# Mutating a minibinder against a bacterial SseB family protein

The target was a bacterial SseB family protein, possibly a single domain of it. Its binding site combined exposed strand edges with a helical surface and neighbouring loops.

Target sequence: MNKMNQNSENVKNPKLVAALQEMLKHDDFITRSQMAAALMEARLLSPIQKQTVLTEKKGPSTWIRFESITNTAGEKYYLAFTDMDEYSKWNEDGSHDQALIMTMEDFGNILIRQVNDLKGFVINPYGENISISKQLLLSLLQQHETKMREKMGN

Starting 69-residue minibinder: MSPPRPTLYRLEFEEEFEEEDDDGRRRRVLAANLIVINPGGEVLEVIPVRQIFDDDDDDDEVRLRLVAE

In silico complex, binder last:
């Protein structure tokens, strides 16, 4: 049975989905603000895989890597899905059998704190297809941190 | 009969520290755990990993290394 309220394993993100759909209709300050708030609450499915890497000096090691897509301009984005229906549109043959549940803080640790050539991540590439740049992600995390400091003051 | 679901993981980041690589160089790492979850939300396994902050690289992707290889 479905126990959506007690844990994060049943990924749905209804607030974010609604915000993404409003962004497609109107891209203004209000819809951007709604999307930003929903992103900070979101838990997204990001496909991963294990990879064994052999280096000349270190021998084999096992790594977890994130699945990505590259657009026609050569820009690379990690994948993020709001639910299993969106995941399944990308994973048609079922071969991608591992995923992380990612928050904005997790994306910050992965995309911002480490040097890489990713542009960001894309939400629902076979649905709303909304890209979140590293610059926007950093702004969201900084704004969130400022709000937390203000609540602790007084 | 149910369609197969992917194995789901959560990340839990811990503290940052330094470690020595095979060449004796020190590098910064962020300790984390992959937490394996069943569909009911029950934690099945905790797998320690490291996010390694390489100094320079030519790595164009982000990867998490398993601790016990």
């Amino acid at each position: 049975m479905n126990k959506m309220n007690q844990n994060s394993e049943n990924v749905k993100n209804p607030k974010l989905v609604a915000a993404l759909q409003e962004m497609l209709k109107h891209d203004d300050f209000i819809t951007r603000s709604q999307m930003a708030a929903a992103l900070m609450e979101a838990r997204l499915l990001s496909p991963i895989q294990k990879q064994t890497v052999l280096t000349e000096k270190k021998g084999p090691s096992t790594w977890i890597r994130f699945e990505s897509i590259t657009n026609t301009a050569g820009e690379k984005y990690y994948l993020a899905f709001t639910d299993m229906d969106e995941y399944s549109k990308w994973n048609e043959d079922g071969s991608h059998d591992q995923a992380l549940i990612m928050t904005m803080e997790d994306f910050g640790n992965i995309l911002i704190r480490q040097v890489n050539d990713l542009k960001g991540f894309v939400i629902n590439p076979y649905g709303e297809n909304i890209s979140i740049s590293k610059q926007l992600l950093l702004s969201l995390l900084q704004q969130h941190e400022t709000k937390m400091r203000e609540k602790m003051g007084n | 009969m149910s369609p197969p679901r992917p194995t789901l993981y959560r990340l839990e980041f811990e503290e940052e520290f330094e470690e020595e690589d095979d060449d004796g160089r020190r590098r910064r790492v962020l300790a984390a755990n992959l937490i394996v979850i069943n569909p009911g939300g029950e934690v099945l396994e905790v797998i320690p990993v490291r996010q390694i902050f390489d100094d320079d690289d030519d790595d164009d992707e982000v990867r998490l290394r398993l601790v016990a290889e």

All structures and binding outcomes here came from computed models of the interface, not from measurement. Each round mutated the working design, the best binder so far, and mutations were carried forward only where stated.

## Round 1: glutamate 16 to valine, glutamate 69 to lysine

The binder's Glu16 formed a salt bridge with target Arg113, while its Glu69 had no stable contact. The change seemed to hurt predicted binding. Val16 only grazed Arg113 and Lys69 found no partner, so the lost charge pair was the likelier cause.

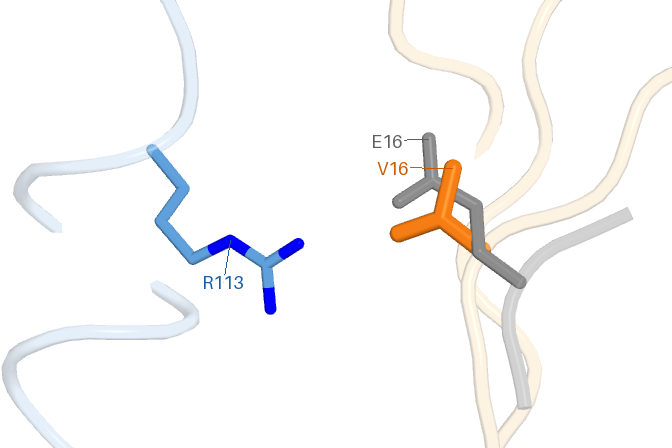
Glutamate 16 to valine near Arg113, with the old side chain gray, the new one orange and the target blue. These views use one predicted model apiece and draw its polar contacts as dashes; only those that persist from model to model count as bonds in the text.

## Round 2: aspartate 60 to arginine, arginine 65 to lysine

In a binder loop, Asp60 lay against target Asp117, while the binder's Arg65 rested on target Trp63. For this binder, the pair helped predicted binding, and both mutations entered the working design. Arg60 packed against Asp117 and made a backbone hydrogen bond with it, and Lys65 still touched Trp63. Relief of repulsion between the aspartates plausibly contributed, though neither mutation was tested alone.

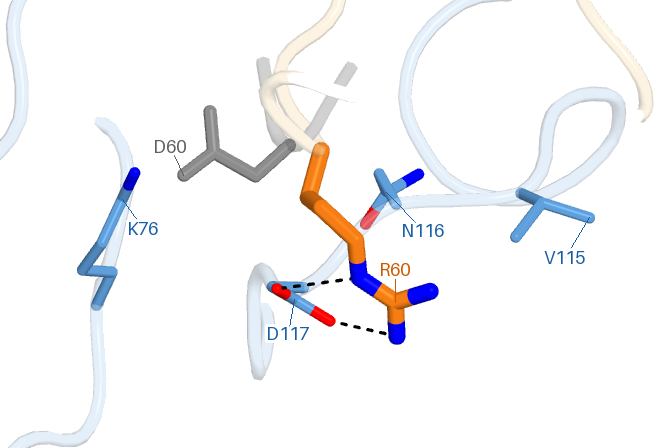
Aspartate 60 to arginine, with target Lys76, Val115, Asn116 and Asp117.

## Round 3: arginine 5 to tyrosine, isoleucine 52 to threonine

Arg5 hydrogen-bonded to the backbone of target Glu9. Ile52 touched target Trp63 and bonded through its backbone to target Gln114. The effect was to lower predicted affinity. Tyr5 reached target Met84, but the smaller, polar Thr52 lost contact, suggesting that the new packing could not repay the losses.

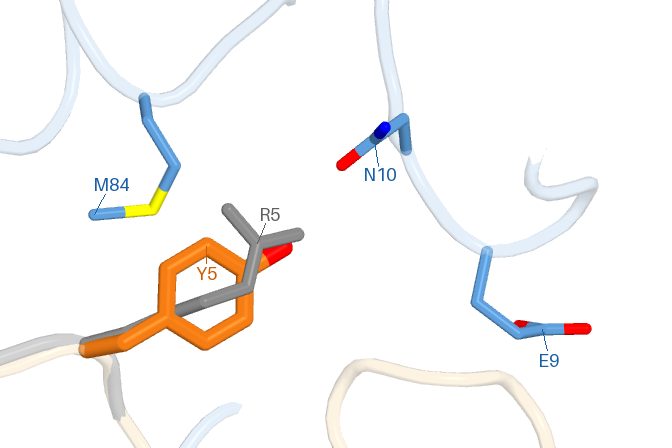
Arginine 5 to tyrosine, with target Glu9, Asn10 and Met84.

## Round 4: phenylalanine 13 to leucine, aspartate 22 to serine

Phe13 lay on Asp106 and Asn109 of the target helix, and Asp22 paired with target Lys58. The variant was predicted to perform on par with the working design. Leu13 met target Glu105 instead, and Ser22 made no lasting contact, so that salt bridge appeared dispensable.

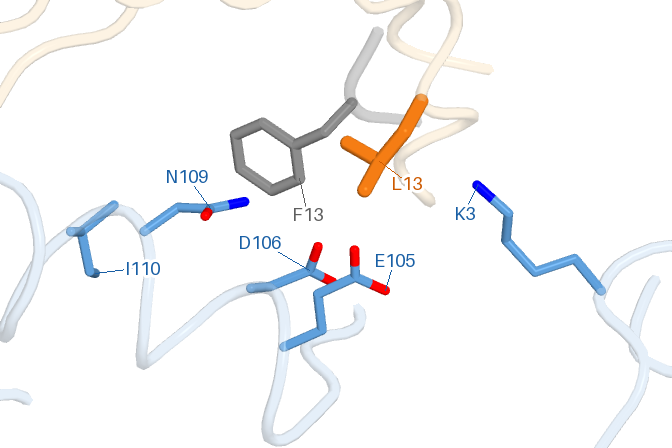
Phenylalanine 13 to leucine, with target Glu105, Asp106 and Asn109.

## Round 5: tyrosine 9 to phenylalanine, glutamate 61 to glutamine

Tyr9 nestled against target Ile48, Gln98 and Leu100 and hydrogen-bonded to Gln98. Glu61 made salt bridges with target Arg65 and Lys76. The change seemed to do nothing to modelled binding. Phe9 retained the packing and the backbone bonds to target Ala99 and Ile101, while Gln61 hydrogen-bonded to target Arg65. Neither the hydroxyl nor the charge looked essential.

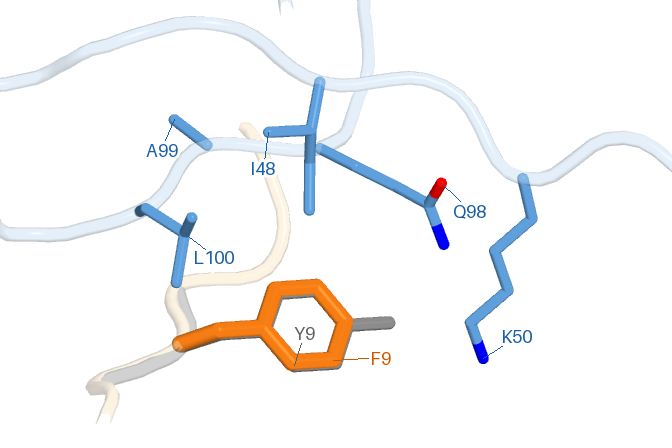
Tyrosine 9 to phenylalanine, with target Ile48, Gln98 and Leu100.

## Round 6: phenylalanine 13 to histidine, glutamate 61 to arginine

Phe13 contacted the target helix, and Glu61 the target's Arg65 and Lys76. The pair was computed to be binding-neutral. The binder shifted, with His13 hydrogen-bonding to target Glu105 and Asp106, and Arg61 just brushing target Gln114. The new bonds may have offset the lost salt bridges.

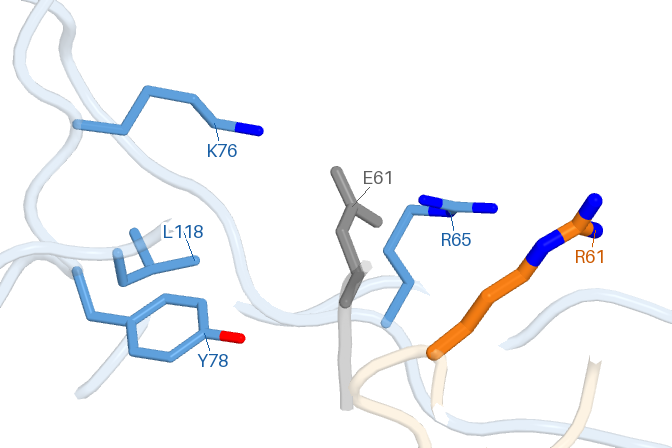
Glutamate 61 to arginine, with target Arg65, Lys76 and Tyr78.

## Round 7: arginine 10 to tyrosine, phenylalanine 53 to histidine

Arg10 skimmed target Leu100 and Ile101, while Phe53 leaned on target Arg113 and Gln114. Together, the mutations lowered expected affinity. Tyr10 bonded to target Arg43 and packed against Ile101, but His53 kept only glancing contacts, a loss that perhaps outweighed those gains.

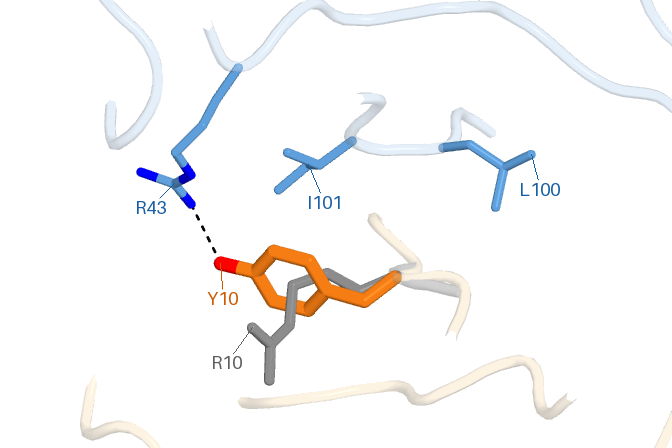
Arginine 10 to tyrosine, with target Arg43, Leu100 and Ile101.

## Round 8: isoleucine 52 to valine, leucine 66 to alanine

Ile52 touched target Trp63, and Leu66 covered target Thr62 and Ile64. In the models, this variant performed worse than the working design. Both positions kept their backbone hydrogen bonds, but Val52 no longer reached Trp63, nor Ala66 Ile64. The shorter side chains probably buried less of this hydrophobic strand.

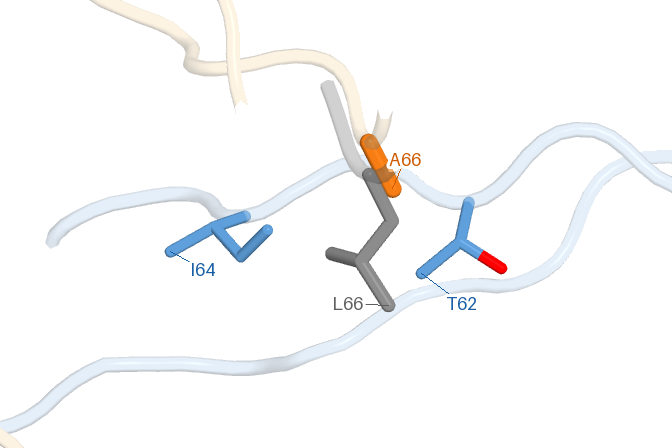
Leucine 66 to alanine, with target Thr62 and Ile64.

## Round 9: valine 62 to phenylalanine, lysine 65 to arginine

Val62 sat among target Ile110, Gln114 and Asn116, and Lys65 lay on target Trp63. The change seemed to weaken predicted binding. The restored arginine still touched Trp63. Phe62 reached target Phe66 while the binder's Leu64 lost that contact, suggesting that the ring crowded its neighbour.

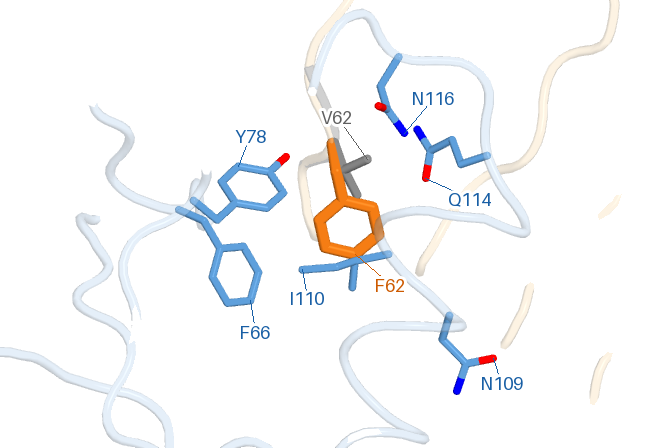
Valine 62 to phenylalanine, with target Phe66, Tyr78, Ile110 and Gln114.

## Round 10: glutamine 51 to asparagine, arginine 60 to serine

The binder's Gln51 hydrogen-bonded to the target's Asn109 backbone and Gln114, and its Arg60 engaged target Asp117. For this binder, the pair was neutral for predicted binding. Asn51 preserved both bonds, and Ser60 bonded to target Lys76. Position 60 apparently did not require a positive charge.

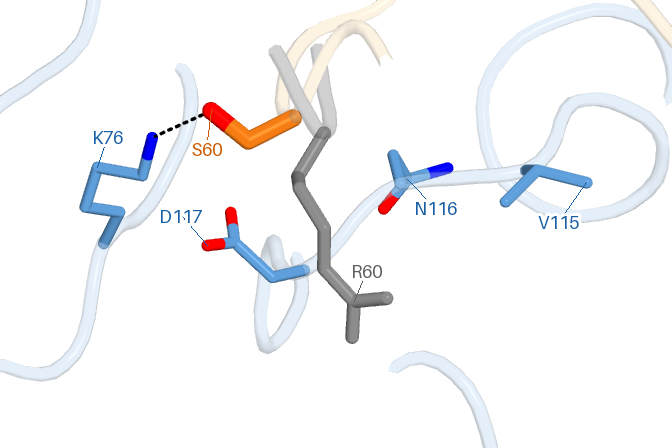
Arginine 60 to serine, with target Lys76 and Asp117.

## Round 11: glycine 41 to valine, arginine 60 to methionine

Gly41 scarcely reached target Ser8 and Glu9, while Arg60 lay against target Asp117. These mutations left computed affinity about unchanged. Val41 had no consistent partner, and Met60 stretched along target Val115, Asn116 and Asp117. As with serine, avoiding a negative charge here may have sufficed.

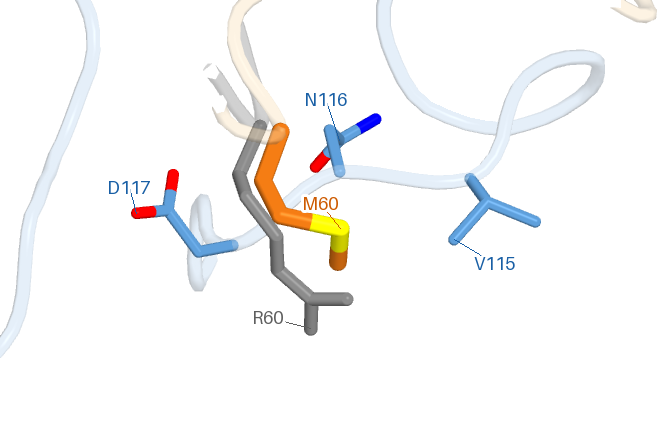
Arginine 60 to methionine, with target Val115, Asn116 and Asp117.

## Round 12: glutamate 16 to arginine, leucine 64 to tyrosine

Glu16 paired with target Arg113. Leu64 made a backbone bond with target Ile64 and touched target Phe66. The variant was predicted to perform far worse than the working design. Tyr64 kept both contacts, but Arg16 lost the salt bridge, and hydrogen bonds to target Asn109 and Tyr78 vanished elsewhere. Charge reversal and added bulk may both have disturbed the fit.

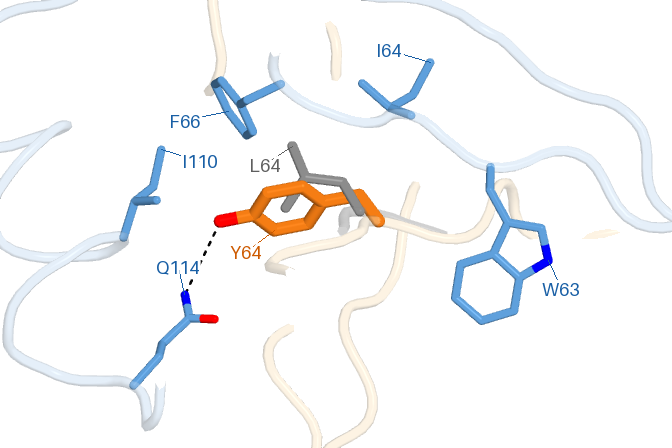
Leucine 64 to tyrosine, with target Ile64, Phe66 and Ile110.

## Round 13: phenylalanine 53 to glutamine, aspartate 54 to glutamate

Phe53 rested on target Arg113 and Gln114, and Asp54 had no regular partner. The change seemed to make no difference to predicted binding. Gln53 lay against target Gln114 and Val115, bonding to the latter's backbone, and Glu54 reached target Trp63. These contacts may have compensated for the missing ring.

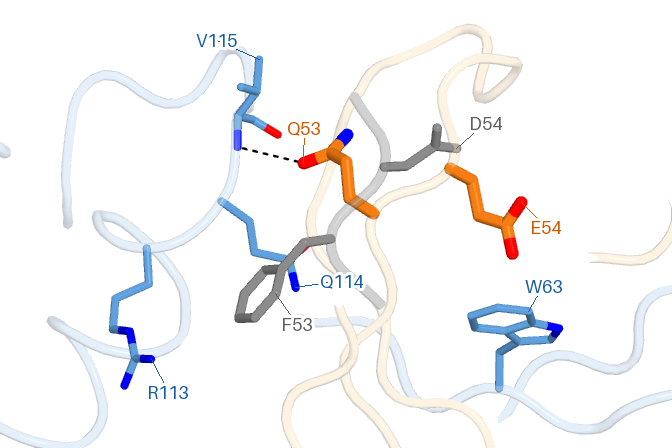
Phenylalanine 53 to glutamine and aspartate 54 to glutamate, with target Trp63, Gln114 and Val115.

## Round 14: leucine 8 to arginine, leucine 11 to lysine

On the binder's first strand, Leu8 covered target Ile101 and Leu11 covered target Leu100. The pair severely hindered modelled binding. Neither new residue held a contact, the binder shifted, and its Pro6 left target Met84, Tyr87 and Asp97. Burying charges against hydrophobic side chains is costly, which probably loosened the strand.

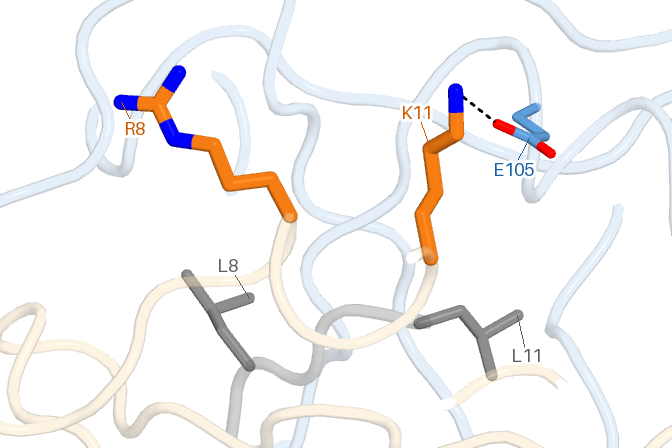
Leucine 8 to arginine and leucine 11 to lysine, with target Glu105 and the old binder overlaid on the new pose.

## Round 15: phenylalanine 13 to glutamate, isoleucine 52 to tyrosine

Phe13 touched target Asp106 and Asn109, and Ile52 touched target Trp63. The mutations kept predicted affinity roughly level. Glu13 hydrogen-bonded to Asn109, perhaps balancing repulsion from Asp106, and Tyr52 was large enough to reach Trp63.

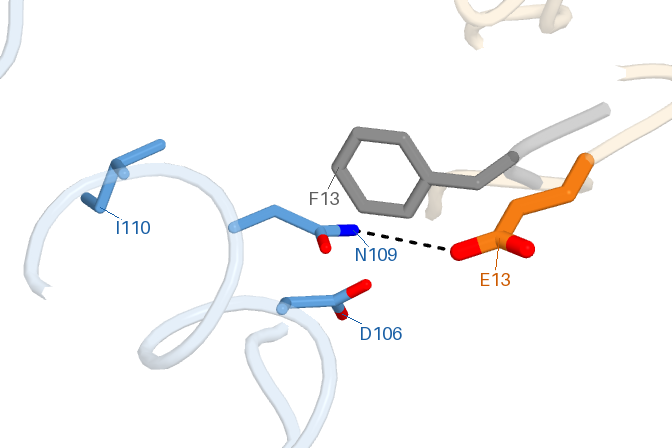
Phenylalanine 13 to glutamate, with target Asp106, Asn109 and Ile110.

## Round 16: arginine 63 to glutamine, lysine 65 to threonine

The binder's Arg63 and Lys65 both lay against target Trp63. The modelled variant performed worse than the working design. Both replacements still touched Trp63, and Gln63 also met target Arg65, so local contacts did not explain the result. Elsewhere, the binder's Gln51, Ile52 and Phe53 lost contacts, hinting at an indirect effect.

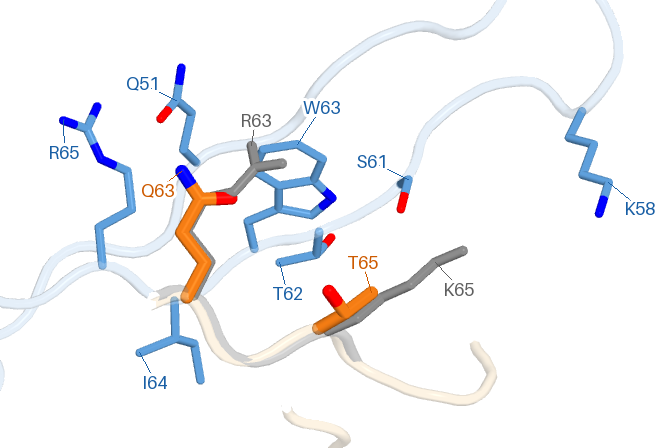
Arginine 63 to glutamine and lysine 65 to threonine, with target Lys58, Trp63 and Arg65.

## Round 17: tyrosine 9 to lysine, glycine 40 to asparagine

Tyr9 packed against target Ile48, Gln98 and Leu100, while Gly40 grazed the target's N-terminal segment. The change seemed to leave predicted binding as it was. Asn40 remained peripheral. Lys9 gave up the packing but kept the backbone pairing and the bond to Gln98, suggesting that the ring was expendable.

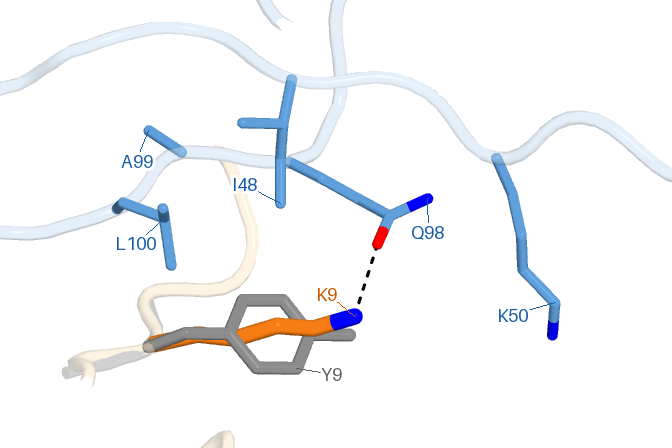
Tyrosine 9 to lysine, with target Ile48, Gln98, Ala99 and Leu100.

## Round 18: glutamate 16 to arginine, proline 39 to asparagine

Glu16 formed its salt bridge with target Arg113, and Pro39 brushed target Glu9. For this binder, the pair hindered predicted binding. Asn39 stayed marginal, whereas Arg16 pressed against Arg113, probably turning attraction into repulsion.

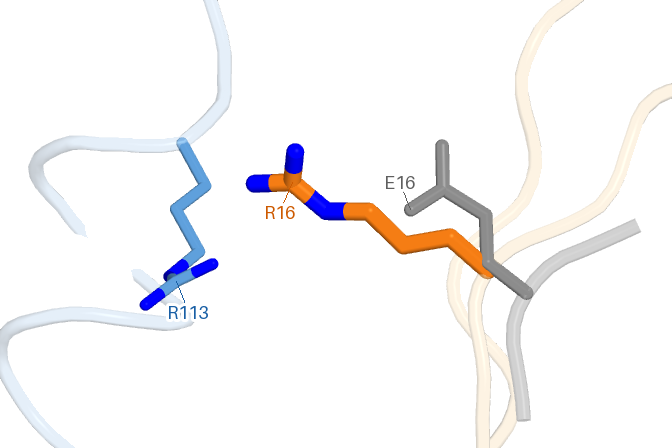
Glutamate 16 to arginine, with target Arg113.

## Round 19: phenylalanine 53 to leucine, valine 62 to proline

Phe53 contacted target Arg113 and Gln114. Val62 touched target Ile110, Gln114 and Asn116 and bonded through its backbone to target Tyr78. The effect was to raise predicted affinity, and both mutations were kept. Leu53 stayed on Arg113, while Pro62 retained valine's packing and traded the hydrogen bond for packing against Tyr78. Proline may have stiffened the loop in a suitable shape, though its contribution could not be separated from leucine's.

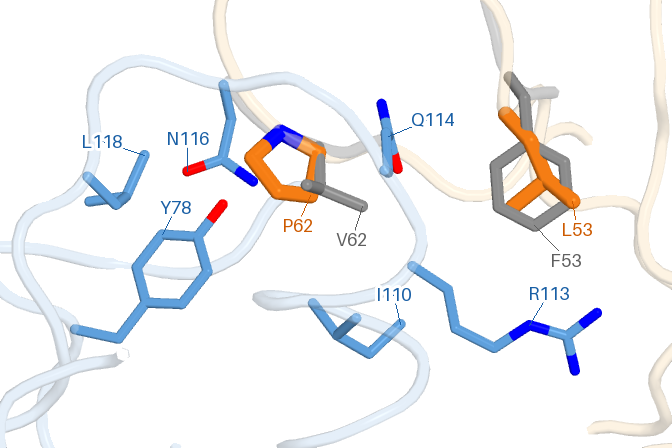
Valine 62 to proline and phenylalanine 53 to leucine, with target Tyr78, Ile110, Arg113, Gln114 and Asn116.

## The final design and the target's preferences

The best design combined the mutations of rounds 2 and 19, giving Leu53, Arg60, Pro62 and Lys65. Its predicted binding was far better than the starting design's, and its interface was modelled with confidence.

Final sequence: MSPPRPTLYRLEFEEEFEEEDDDGRRRRVLAANLIVINPGGEVLEVIPVRQILDDDDDDREPRLKLVAE

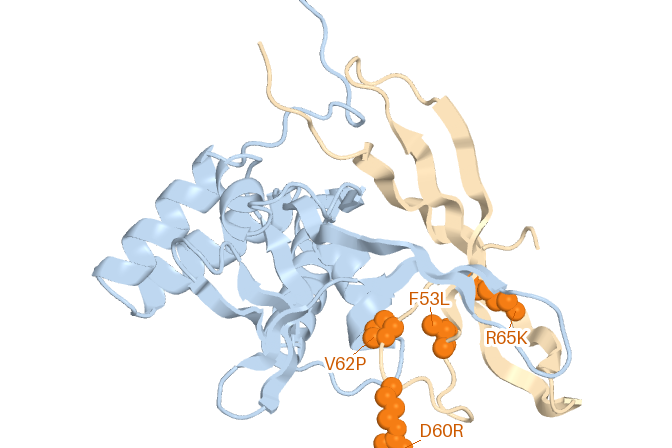
The final complex, with the target pale blue, the binder pale orange and the mutated side chains as orange spheres.

Because mutations came in pairs, preferences at single positions remain inferences. The predictions favored backbone pairing along two target strands, backed by nonpolar side chains: binder Leu8 and Leu11 over target Ile101 and Leu100, and binder Leu64 and Leu66 over target Phe66 and Ile64. Around target Trp63, they favored isoleucine or something larger at binder position 52 and long side chains at 63 and 65. They also favored glutamate at 16 opposite target Arg113, a non-acidic residue at 60 beside target Asp117, and compact proline at 62 together with leucine at 53.

Binder positions 9, 13 and 61 tolerated varied chemistry. The predictions argued against charges at 8 and 11, loss of the acid at 16, shorter side chains at 52 and 66, and bulky aromatic rings at 62 or 64.